The binder covers a largely hydrophobic patch on the bacterial redox-active disulfide protein 2, made of one face of a helix and the neighbouring loops, with charged residues at its rim. It is a nanobody of 116 residues, and both chains are numbered sequentially, without an antibody numbering scheme.

Target sequence: MEIRILGPGCPRCHEVEKRTINVLAQLSVAADVQKISDIKKIMEYSIIGTPGLVINGNVKCSGRIPSLEEIKRWIQEAVA

Starting binder: EVQLVESGGGLVQAGGSLRLFCAASGFTFSKYDMAWLRQAPGKRREWVALITSGGTALYADSVKDRFTISRDNAKNTVSLQMNSLKPEDTAIYFCARFSWDRGGLWGQGTQVTVSS

Modelled complex:
């Protein structure tokens, strides 16, 4: 499972990362989690707001901090 | 209130040119990165070009060297000059305000149709 967190490394992006790592640990799911802060690389996902969360190349949200419940659902969907 | 209004779309023959315009209002335009995105029928919306608040232009590989993004901070406008158009450039083109800390904004779009 590949997870990408899109954003400039601000506190909001760190919160998305923290929540994602917490859910991965809770579900015992291994994932390659990387942060992407280069604007050209971010635009390759065709989003217009950060923070962004991408799971296996699919943008799950952008421009907001997703809830723990949302992240849990998306990770469970990606495992299934 | 914040608005982005696209114009300049239409029907053009392959190999032709078209210039799109985006009029922005309701925010401090000069402080934001601005973008064009497009959505072809049955496809996901994809980025086309972005111009930073400082004027640096970035392009998707598929349009590099054919399209030019520019901005006029005095008029609060973003333009997209499209040259050497191909049928695969057919899409609804959206002007967008990029935001680093919240959701971005986009307009209602303008249709570009490139016939063979």
């Amino acid at each position: 499972m590949e997870i990408r967190i899109l954003g400039p490394g601000c506190p909001r992006c760190h919160e998305v990362e923290k929540r994602t790592i917490n859910v991965l640990a809770q579900l015992s799911v291994a994932a390659d989690v990387q942060k992407i802060s280069d604007i050209k690389k971010i635009m390759e996902y065709s989003i217009i707001g950060t923070p962004g969360l991408v799971i296996n190349g699919n943008v799950k949200c952008s421009g907001r901090i997703p809830s723990l419940e949302e992240i849990k659902r998306w990770i469970q969907e990606a495992v299934a | 209130e914040v608005q982005l209004v696209e114009s300049g779309g239409g029907l053009v023959q392959a190999g032709g040119s078209l210039r799109l315009f985006c009029a922005a209002s309701g925010f401090t335009f000069s402080k934001y990165d601005m973008a064009w995105l497009r959505q072809a029928p049955g496809k996901r919306r994809e980025w086309v070009a972005l111009i930073t608040s400082g004027g640096t232009a970035l392009y998707a590989d598929s349009v590099k060297d054919r399209f030019t993004i520019s901005r006029d901070n005095a008029k609060n406008t973003v333009s997209l000059q499209m040259n050497s158009l191909k049928p695969e450039d057919t899409a609804i083109y959206f002007c967008a305000r990029f935001s680093w800390d919240r959701g971005g904004l986009w307009g209602q779009g303008t249709q570009v149709t490139v016939s063979s």

None of these binders has been made or tested, so every structure and outcome here is computed rather than measured.

At the start, the binder's framework and CDR2 meet the target's helix around Ile39, Lys40, Met43 and Glu44. The binder's CDR3 lies along the target loop holding Ile48 and Thr50, and reaches Pro8, Arg12 and Gly63. Each step swaps residues in the current lead, the best binder so far, and is compared with it.

## Step 1: positions 97, 104 and 105

The variant with Arg97 to Tyr, Gly104 to Glu and Leu105 to Ile is predicted to lose much of the starting binder's strength. All three original CDR3 residues only graze the target's Ile48, with Gly104 also near its Gly49. The variant has no reliable modelled placement, so its contacts cannot tell us which swap matters. The starting binder stays the current lead.

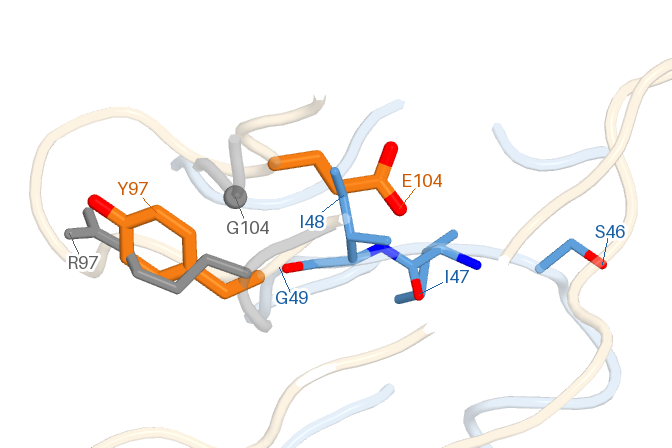
Gly104 to Glu and Arg97 to Tyr, overlaid on the earlier pose near target Ile48 and Gly49, with old side chains gray, new ones orange and target residues blue. Only one of the repeated predictions is pictured each time, with dashes for its possible hydrogen bonds; the text goes by what most predictions agree on, which may be fewer bonds.

## Step 2: positions 98, 103 and 104

When Phe98 to Glu, Gly103 to Leu and Gly104 to Arg are introduced, the predicted complex is far weaker. Phe98 rests against the target's Ile42, Met43 and Ile48, and Gly103 hydrogen-bonds with the backbone of its Gly63. Burying a carboxylate among hydrophobic side chains is usually costly, but with several swaps and no trustworthy pose, that is only a possible cause. The swaps are dropped.

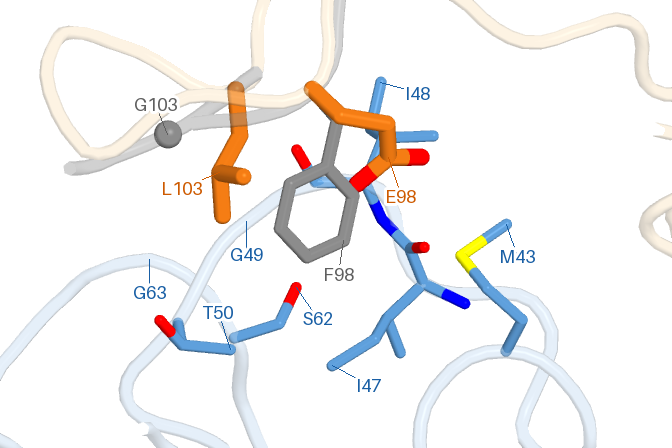
Phe98 to Glu and Gly103 to Leu, overlaid on the earlier pose near target Met43, Ile48 and Gly63.

## Step 3: position 102

Arg102 to Gly is predicted to make the binder hold the target better. Both residues form the same backbone-to-backbone hydrogen bond with the target's Thr50, so the contacts do not explain the gain. Glycine may let the loop bend more comfortably, or it may help by removing a positive charge near the target's Arg12. This variant becomes the current lead.

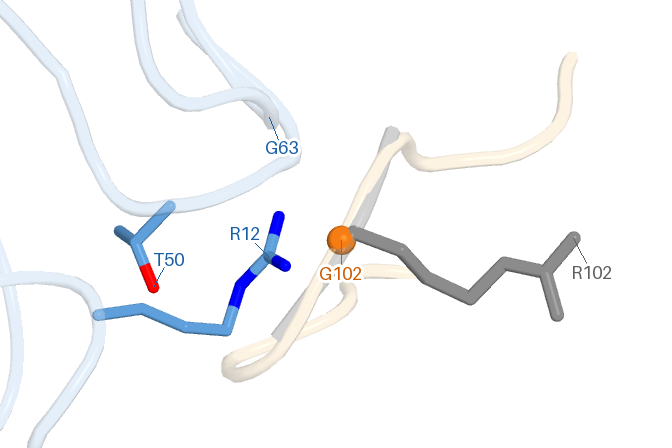
Arg102 to Gly, with target Arg12, Thr50 and Gly63.

## Step 4: positions 96, 104 and 105

Next come Ala96 to Ile, Gly104 to Asn and Leu105 to Glu, and predicted affinity worsens sharply. Ala96 sits against the target's Ile48, which the other two residues touch lightly. A branched isoleucine could crowd that spot, but no dependable complex emerges to show it, and Gly104 has changed too. The current lead stands.

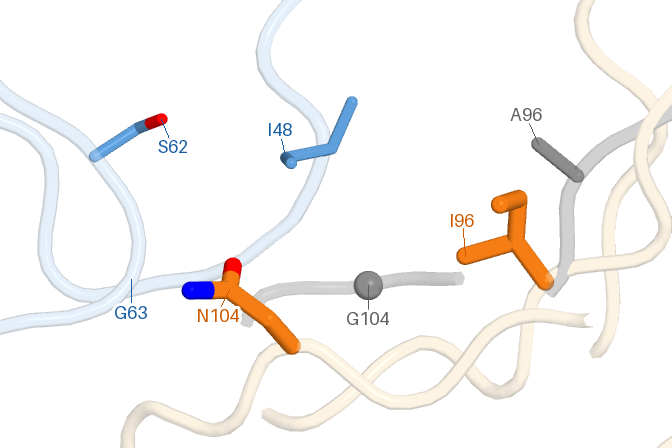
Gly104 to Asn and Ala96 to Ile, with target Ile48, Ser62 and Gly63.

## Step 5: positions 50, 102 and 103

With Leu50 to Asn, Gly102 to Asn and Gly103 to Tyr in place, predicted binding falls steeply. The binder's Leu50 touches the target's Ile39 and Met43, whereas polar Asn50 keeps only Met43. Both CDR3 positions retain their backbone bonds, and Tyr103 adds contact with the target's Arg64. Elsewhere, the binder's Trp47 loses its hydrogen bond to Met43, Phe98 leaves Ile42, and Asp61 approaches the like-charged Glu44 of the target. A poorer fit along the helix probably contributes, and the variant is set aside.

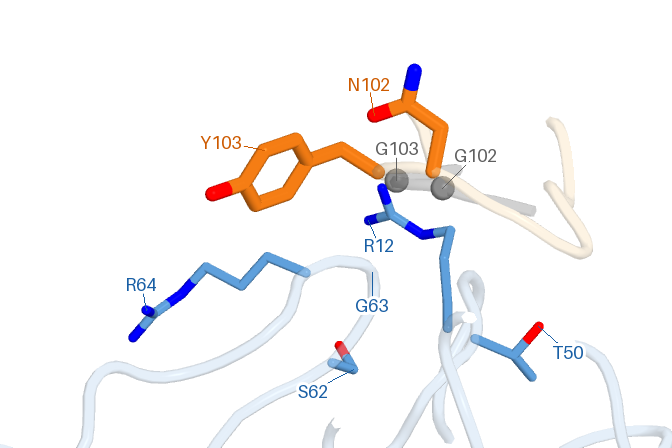
Gly102 to Asn and Gly103 to Tyr, with target Thr50, Gly63 and Arg64.

## Step 6: positions 54 and 99

Introduced together, Gly54 to Arg and Ser99 to Leu impair predicted binding. Position 54 has no lasting target contact before or after. Leu99 keeps serine's backbone bonds with the target's Ile48 and Thr50, and the binder's Phe98 gains contact with Ile47. These contacts leave the loss unexplained, and the pair is not kept.

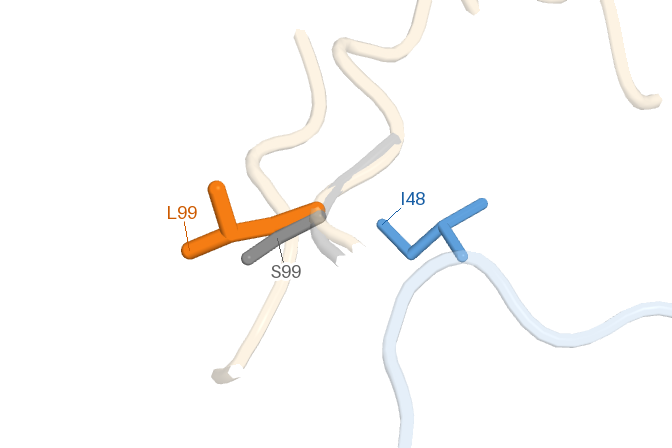
Ser99 to Leu, with target Ile48.

## Step 7: positions 99, 103 and 105

The interaction made with Ser99 to Leu, Gly103 to Pro and Leu105 to Asp gains predicted strength over the current lead. Leu99 again preserves its backbone bonds, and Asp105, like leucine, only brushes the target's Ile48. Proline, which has no backbone NH, gives up the hydrogen bond with the target's Gly63, while the binder's Asp101 settles against the target's Arg12.

Proline may steady the loop in a useful shape, though no swap can be credited alone. Notice that Leu99 has now appeared in both a loss and a gain. All three swaps enter the current lead.

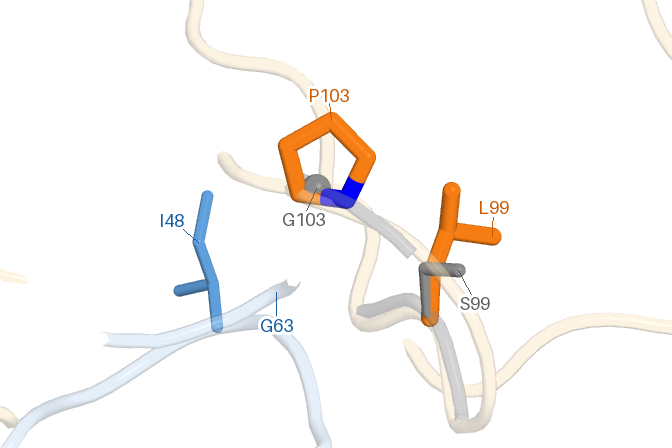
Ser99 to Leu and Gly103 to Pro, with target Ile48 and Gly63.

## Step 8: positions 99, 102 and 105

When Leu99 to Ser, Gly102 to Glu and Asp105 to Leu are introduced, the modelled complex is much weaker. The swapped positions keep their contacts, but the binder's Trp100 loses its hydrogen bond to the target's Thr50 while coming to rest against that residue and Gly7. This suggests a shifted loop, which could reflect the two reversions, the glutamate or both. The current lead is unchanged.

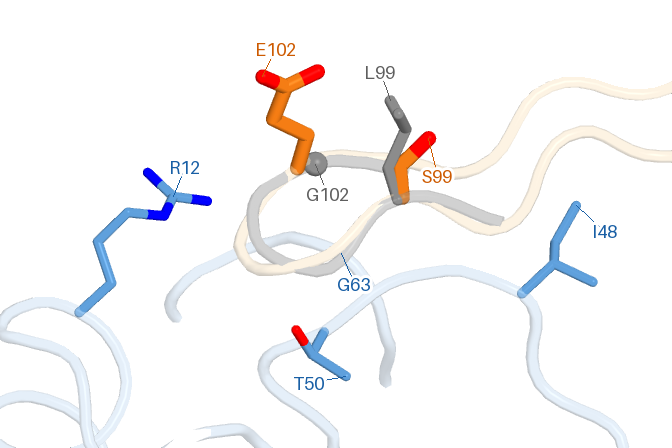
Leu99 to Ser and Gly102 to Glu, with target Arg12, Ile48 and Thr50.

## Step 9: positions 100 and 103

Trp100 to Asn with Pro103 to Trp is predicted to make binding far worse. Trp100 spreads across the target's Pro8, Ile39 and Ile42, a surface that small, polar asparagine is unlikely to cover. Meanwhile, a bulky ring replaces a proline that only skims the target. The variant cannot be placed with confidence, so either swap may be responsible, and both are discarded.

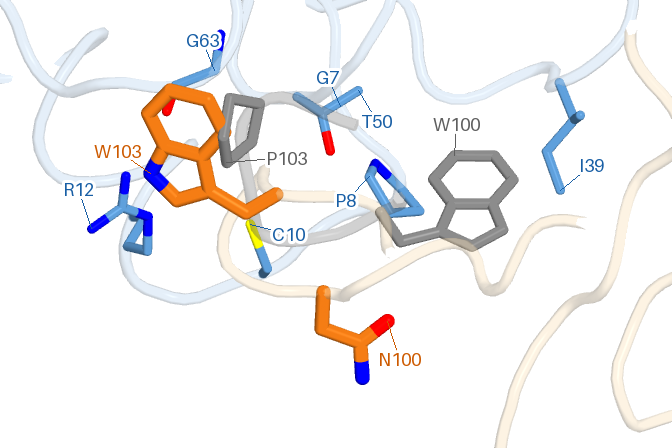
Trp100 to Asn and Pro103 to Trp, with target Pro8, Ile39, Thr50 and Gly63.

## Step 10: position 104

Gly104 to Leu is tried alone, and computed affinity worsens greatly. Glycine makes only glancing contact with the target's Ile48 and Gly49, yet replacing it leaves no credible pose. There may be no room for a side chain, or the loop may need backbone angles that glycine adopts most easily. Either reading would also fit steps 1, 2 and 4. Gly104 stays.

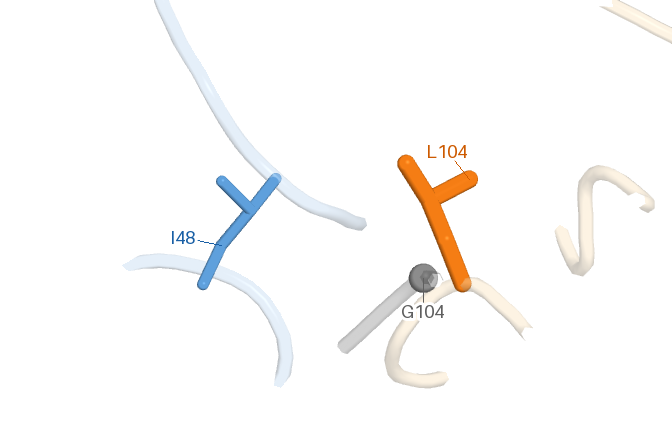
Gly104 to Leu, with target Ile48.

## Step 11: positions 33 and 50

With Asp33 to Tyr and Leu50 to Ile in place, predicted binding rises. In CDR1, Asp33 hardly reaches the target's Ile39, whereas Tyr33 lies against it. The binder's Ile50 keeps leucine's contacts with Ile39 and Met43, and its Asp61 gains a salt bridge with the target's Lys40. An aromatic ring plausibly suits Ile39 better than a carboxylate does, though the swaps are not separated. Both join the current lead.

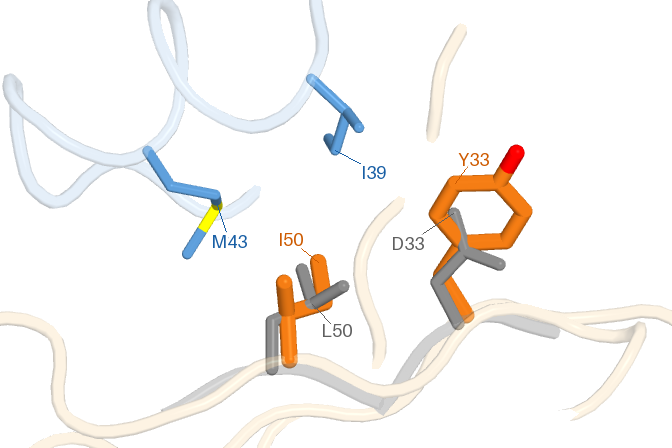
Leu50 to Ile and Asp33 to Tyr, with target Ile39 and Met43.

## Step 12: position 59

Introduced into this binder, Tyr59 to Lys has essentially no effect on predicted binding. Either residue has only marginal contact with the target's Lys40, which may explain the tolerance. The binder's Trp47 loses its hydrogen bond to the target's Glu44 at no evident cost. The current lead keeps Tyr59.

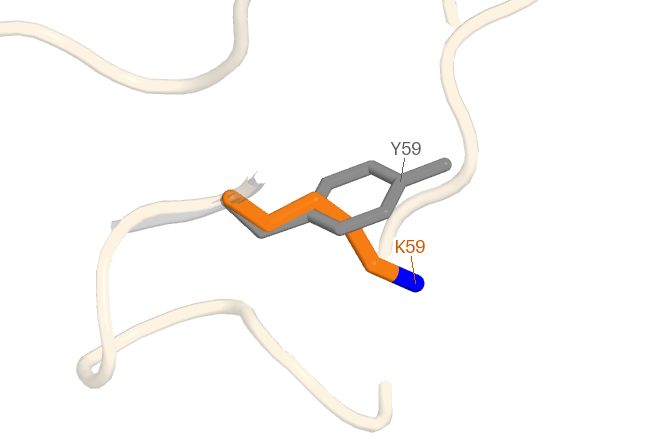
Tyr59 to Lys, with no target residue close enough to be drawn.

## Step 13: positions 98, 104 and 105

The variant with Phe98 to Tyr, Gly104 to Ala and Asp105 to Glu loses a great deal of predicted strength. Phe98 now nestles among the target's Ile39, Ile42, Met43 and Ile48, where an added hydroxyl might lack a partner. However, no reliable pose is found, and given step 10, losing Gly104 could be enough by itself. None of the swaps is kept.

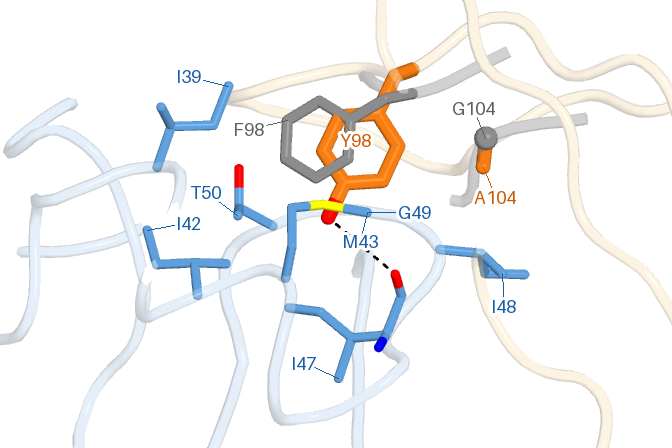
Phe98 to Tyr and Gly104 to Ala, with target Ile39, Ile42, Met43 and Ile48.

## Step 14: positions 58, 100 and 102

When Leu58 to Ile, Trp100 to Ile and Gly102 to Tyr are introduced, the predicted complex is far weaker. Positions 58 and 102 keep their contacts with the target's Lys40 and Thr50. Ile100 still touches the target's Pro8, but loses Ile39, Ile42 and the hydrogen bond to Thr50. The binder's Asp101 bonds to Thr50 instead and gives up a salt bridge it had with Arg12. Hydrophobicity without tryptophan's reach seems insufficient, although Tyr102 may share the blame. The current lead holds.

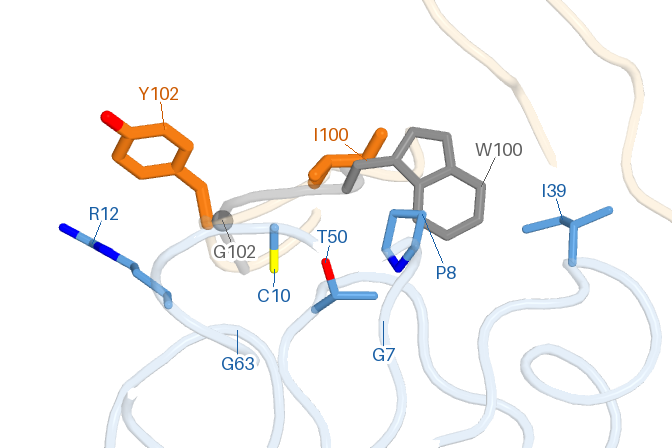
Trp100 to Ile and Gly102 to Tyr, with target Pro8, Arg12, Ile39 and Thr50.

## Step 15: positions 58, 98 and 102

Leu58 to Val, Phe98 to Asn and Gly102 to Leu are predicted to make the binder much worse. The originals meet the target's Lys40, hydrophobic patch and Thr50 backbone, respectively, and the variant finds no convincing position on the target. Trading the central phenyl ring for a small amide is a likely cause, but it is not isolated. The variant is dropped.

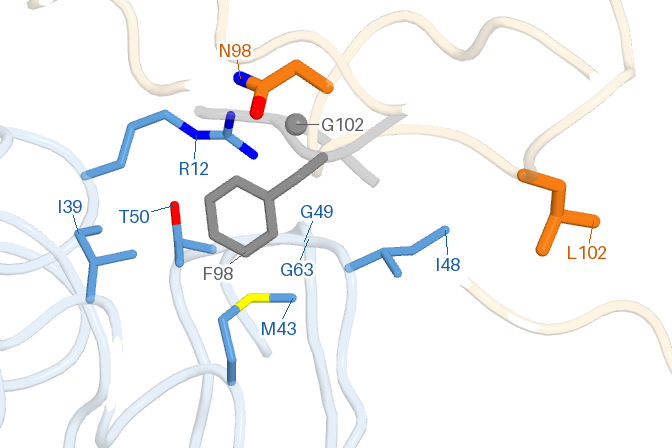
Phe98 to Asn and Gly102 to Leu, with target Ile39, Met43, Ile48 and Thr50.

## Step 16: position 105

Asp105 to Met follows, and predicted affinity worsens. Both side chains only graze the target's Ile48, so the contacts offer no explanation. Aspartate may suit the loop or its solvent exposure better than a hydrophobic residue does, which would agree with steps 7 and 8. Asp105 remains.

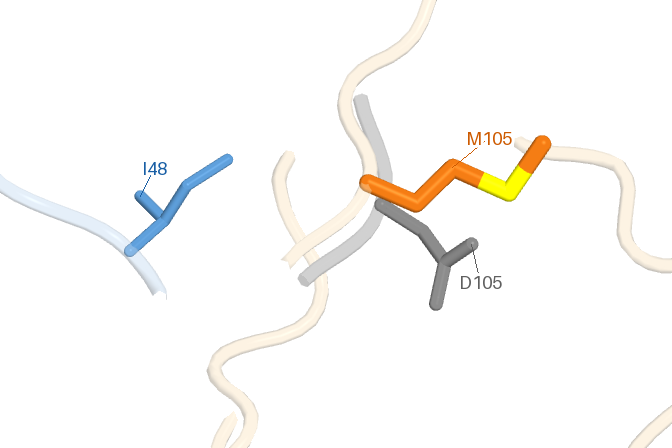
Asp105 to Met, with target Ile48.

## Step 17: position 58

With Leu58 to His in place, predicted binding stays about level. Histidine leans against the target's Lys40 as leucine does, suggesting that this rim contact accepts different chemistries. The current lead retains Leu58.

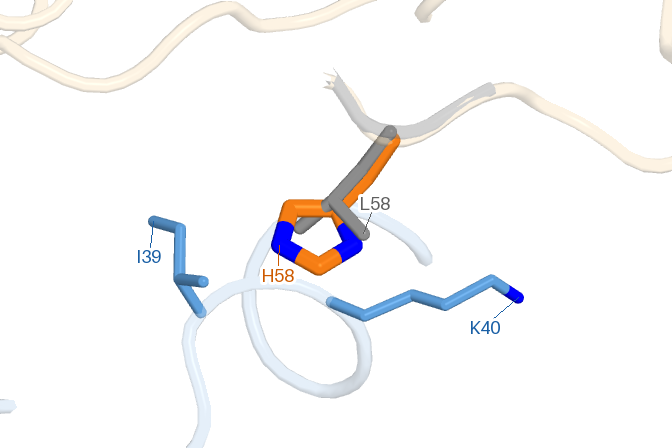
Leu58 to His, with target Ile39 and Lys40.

## Step 18: positions 102 and 103

Introduced together, Gly102 to Glu and Pro103 to Ala impair predicted binding. Glu102 keeps the backbone bond with the target's Thr50, and Ala103 restores the one with Gly63. Farther away, the binder's Trp47 loses contact with the target's Lys40 and its hydrogen bond to Glu44, and the Asp61 salt bridge to Lys40 disappears. The binder may be sitting differently, at a cost the restored bond does not repay. Neither swap is kept.

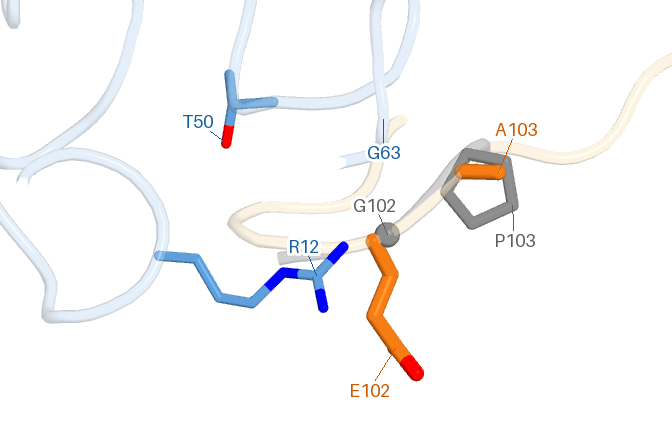
Gly102 to Glu and Pro103 to Ala, with target Arg12, Thr50 and Gly63.

## The final design and the target's preferences

The best design is the lead from step 11, carrying Asp33 to Tyr, Leu50 to Ile, Ser99 to Leu, Arg102 to Gly, Gly103 to Pro and Leu105 to Asp. It is predicted to bind far better than the starting binder, with a confidently modelled interface.

Final binder: EVQLVESGGGLVQAGGSLRLFCAASGFTFSKYYMAWLRQAPGKRREWVAIITSGGTALYADSVKDRFTISRDNAKNTVSLQMNSLKPEDTAIYFCARFLWDGPGDWGQGTQVTVSS

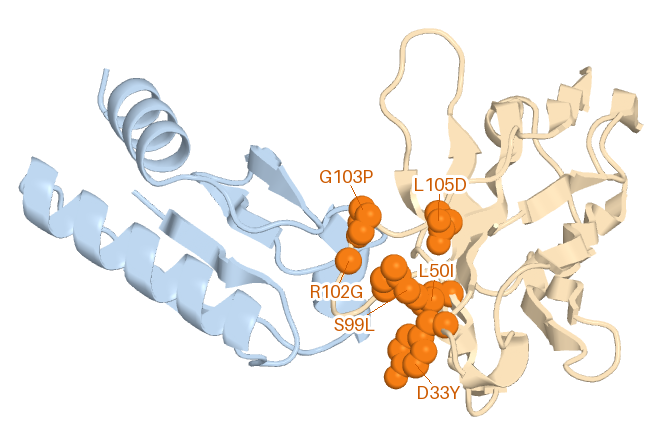
The whole final complex, with the target pale blue, the binder pale orange and side chains that differ from the start as orange spheres.

The predictions favor broad hydrophobic cover of the target's Ile39, Ile42, Met43 and Ile48. The binder supplies it with aromatic Phe98 and Trp100, flanked by Tyr33 and Ile50. Its Leu37, Ala96 and Trp106 surround Ile48, and Trp47 lies along the helix, although the three framework residues among these were never varied. At the rim, the binder's acidic Asp61 and Asp101 pair with the target's Lys40 and Arg12.

In CDR3, the predictions favor keeping the backbone bonds from Leu99 and Gly102 to the target's Ile48 and Thr50 loop, with glycine at 102 and 104 and aspartate at 105. Pro103 belongs to the favored combination but is never tested alone. Binder positions 58 and 59 appear more tolerant.

The swap most clearly to avoid is a side chain at 104, however slight that glycine's contacts look. The predictions also weigh against restoring a side chain at 102 and, on evidence from combined swaps only, against polar residues at 50 or 98 and anything smaller than tryptophan at 100.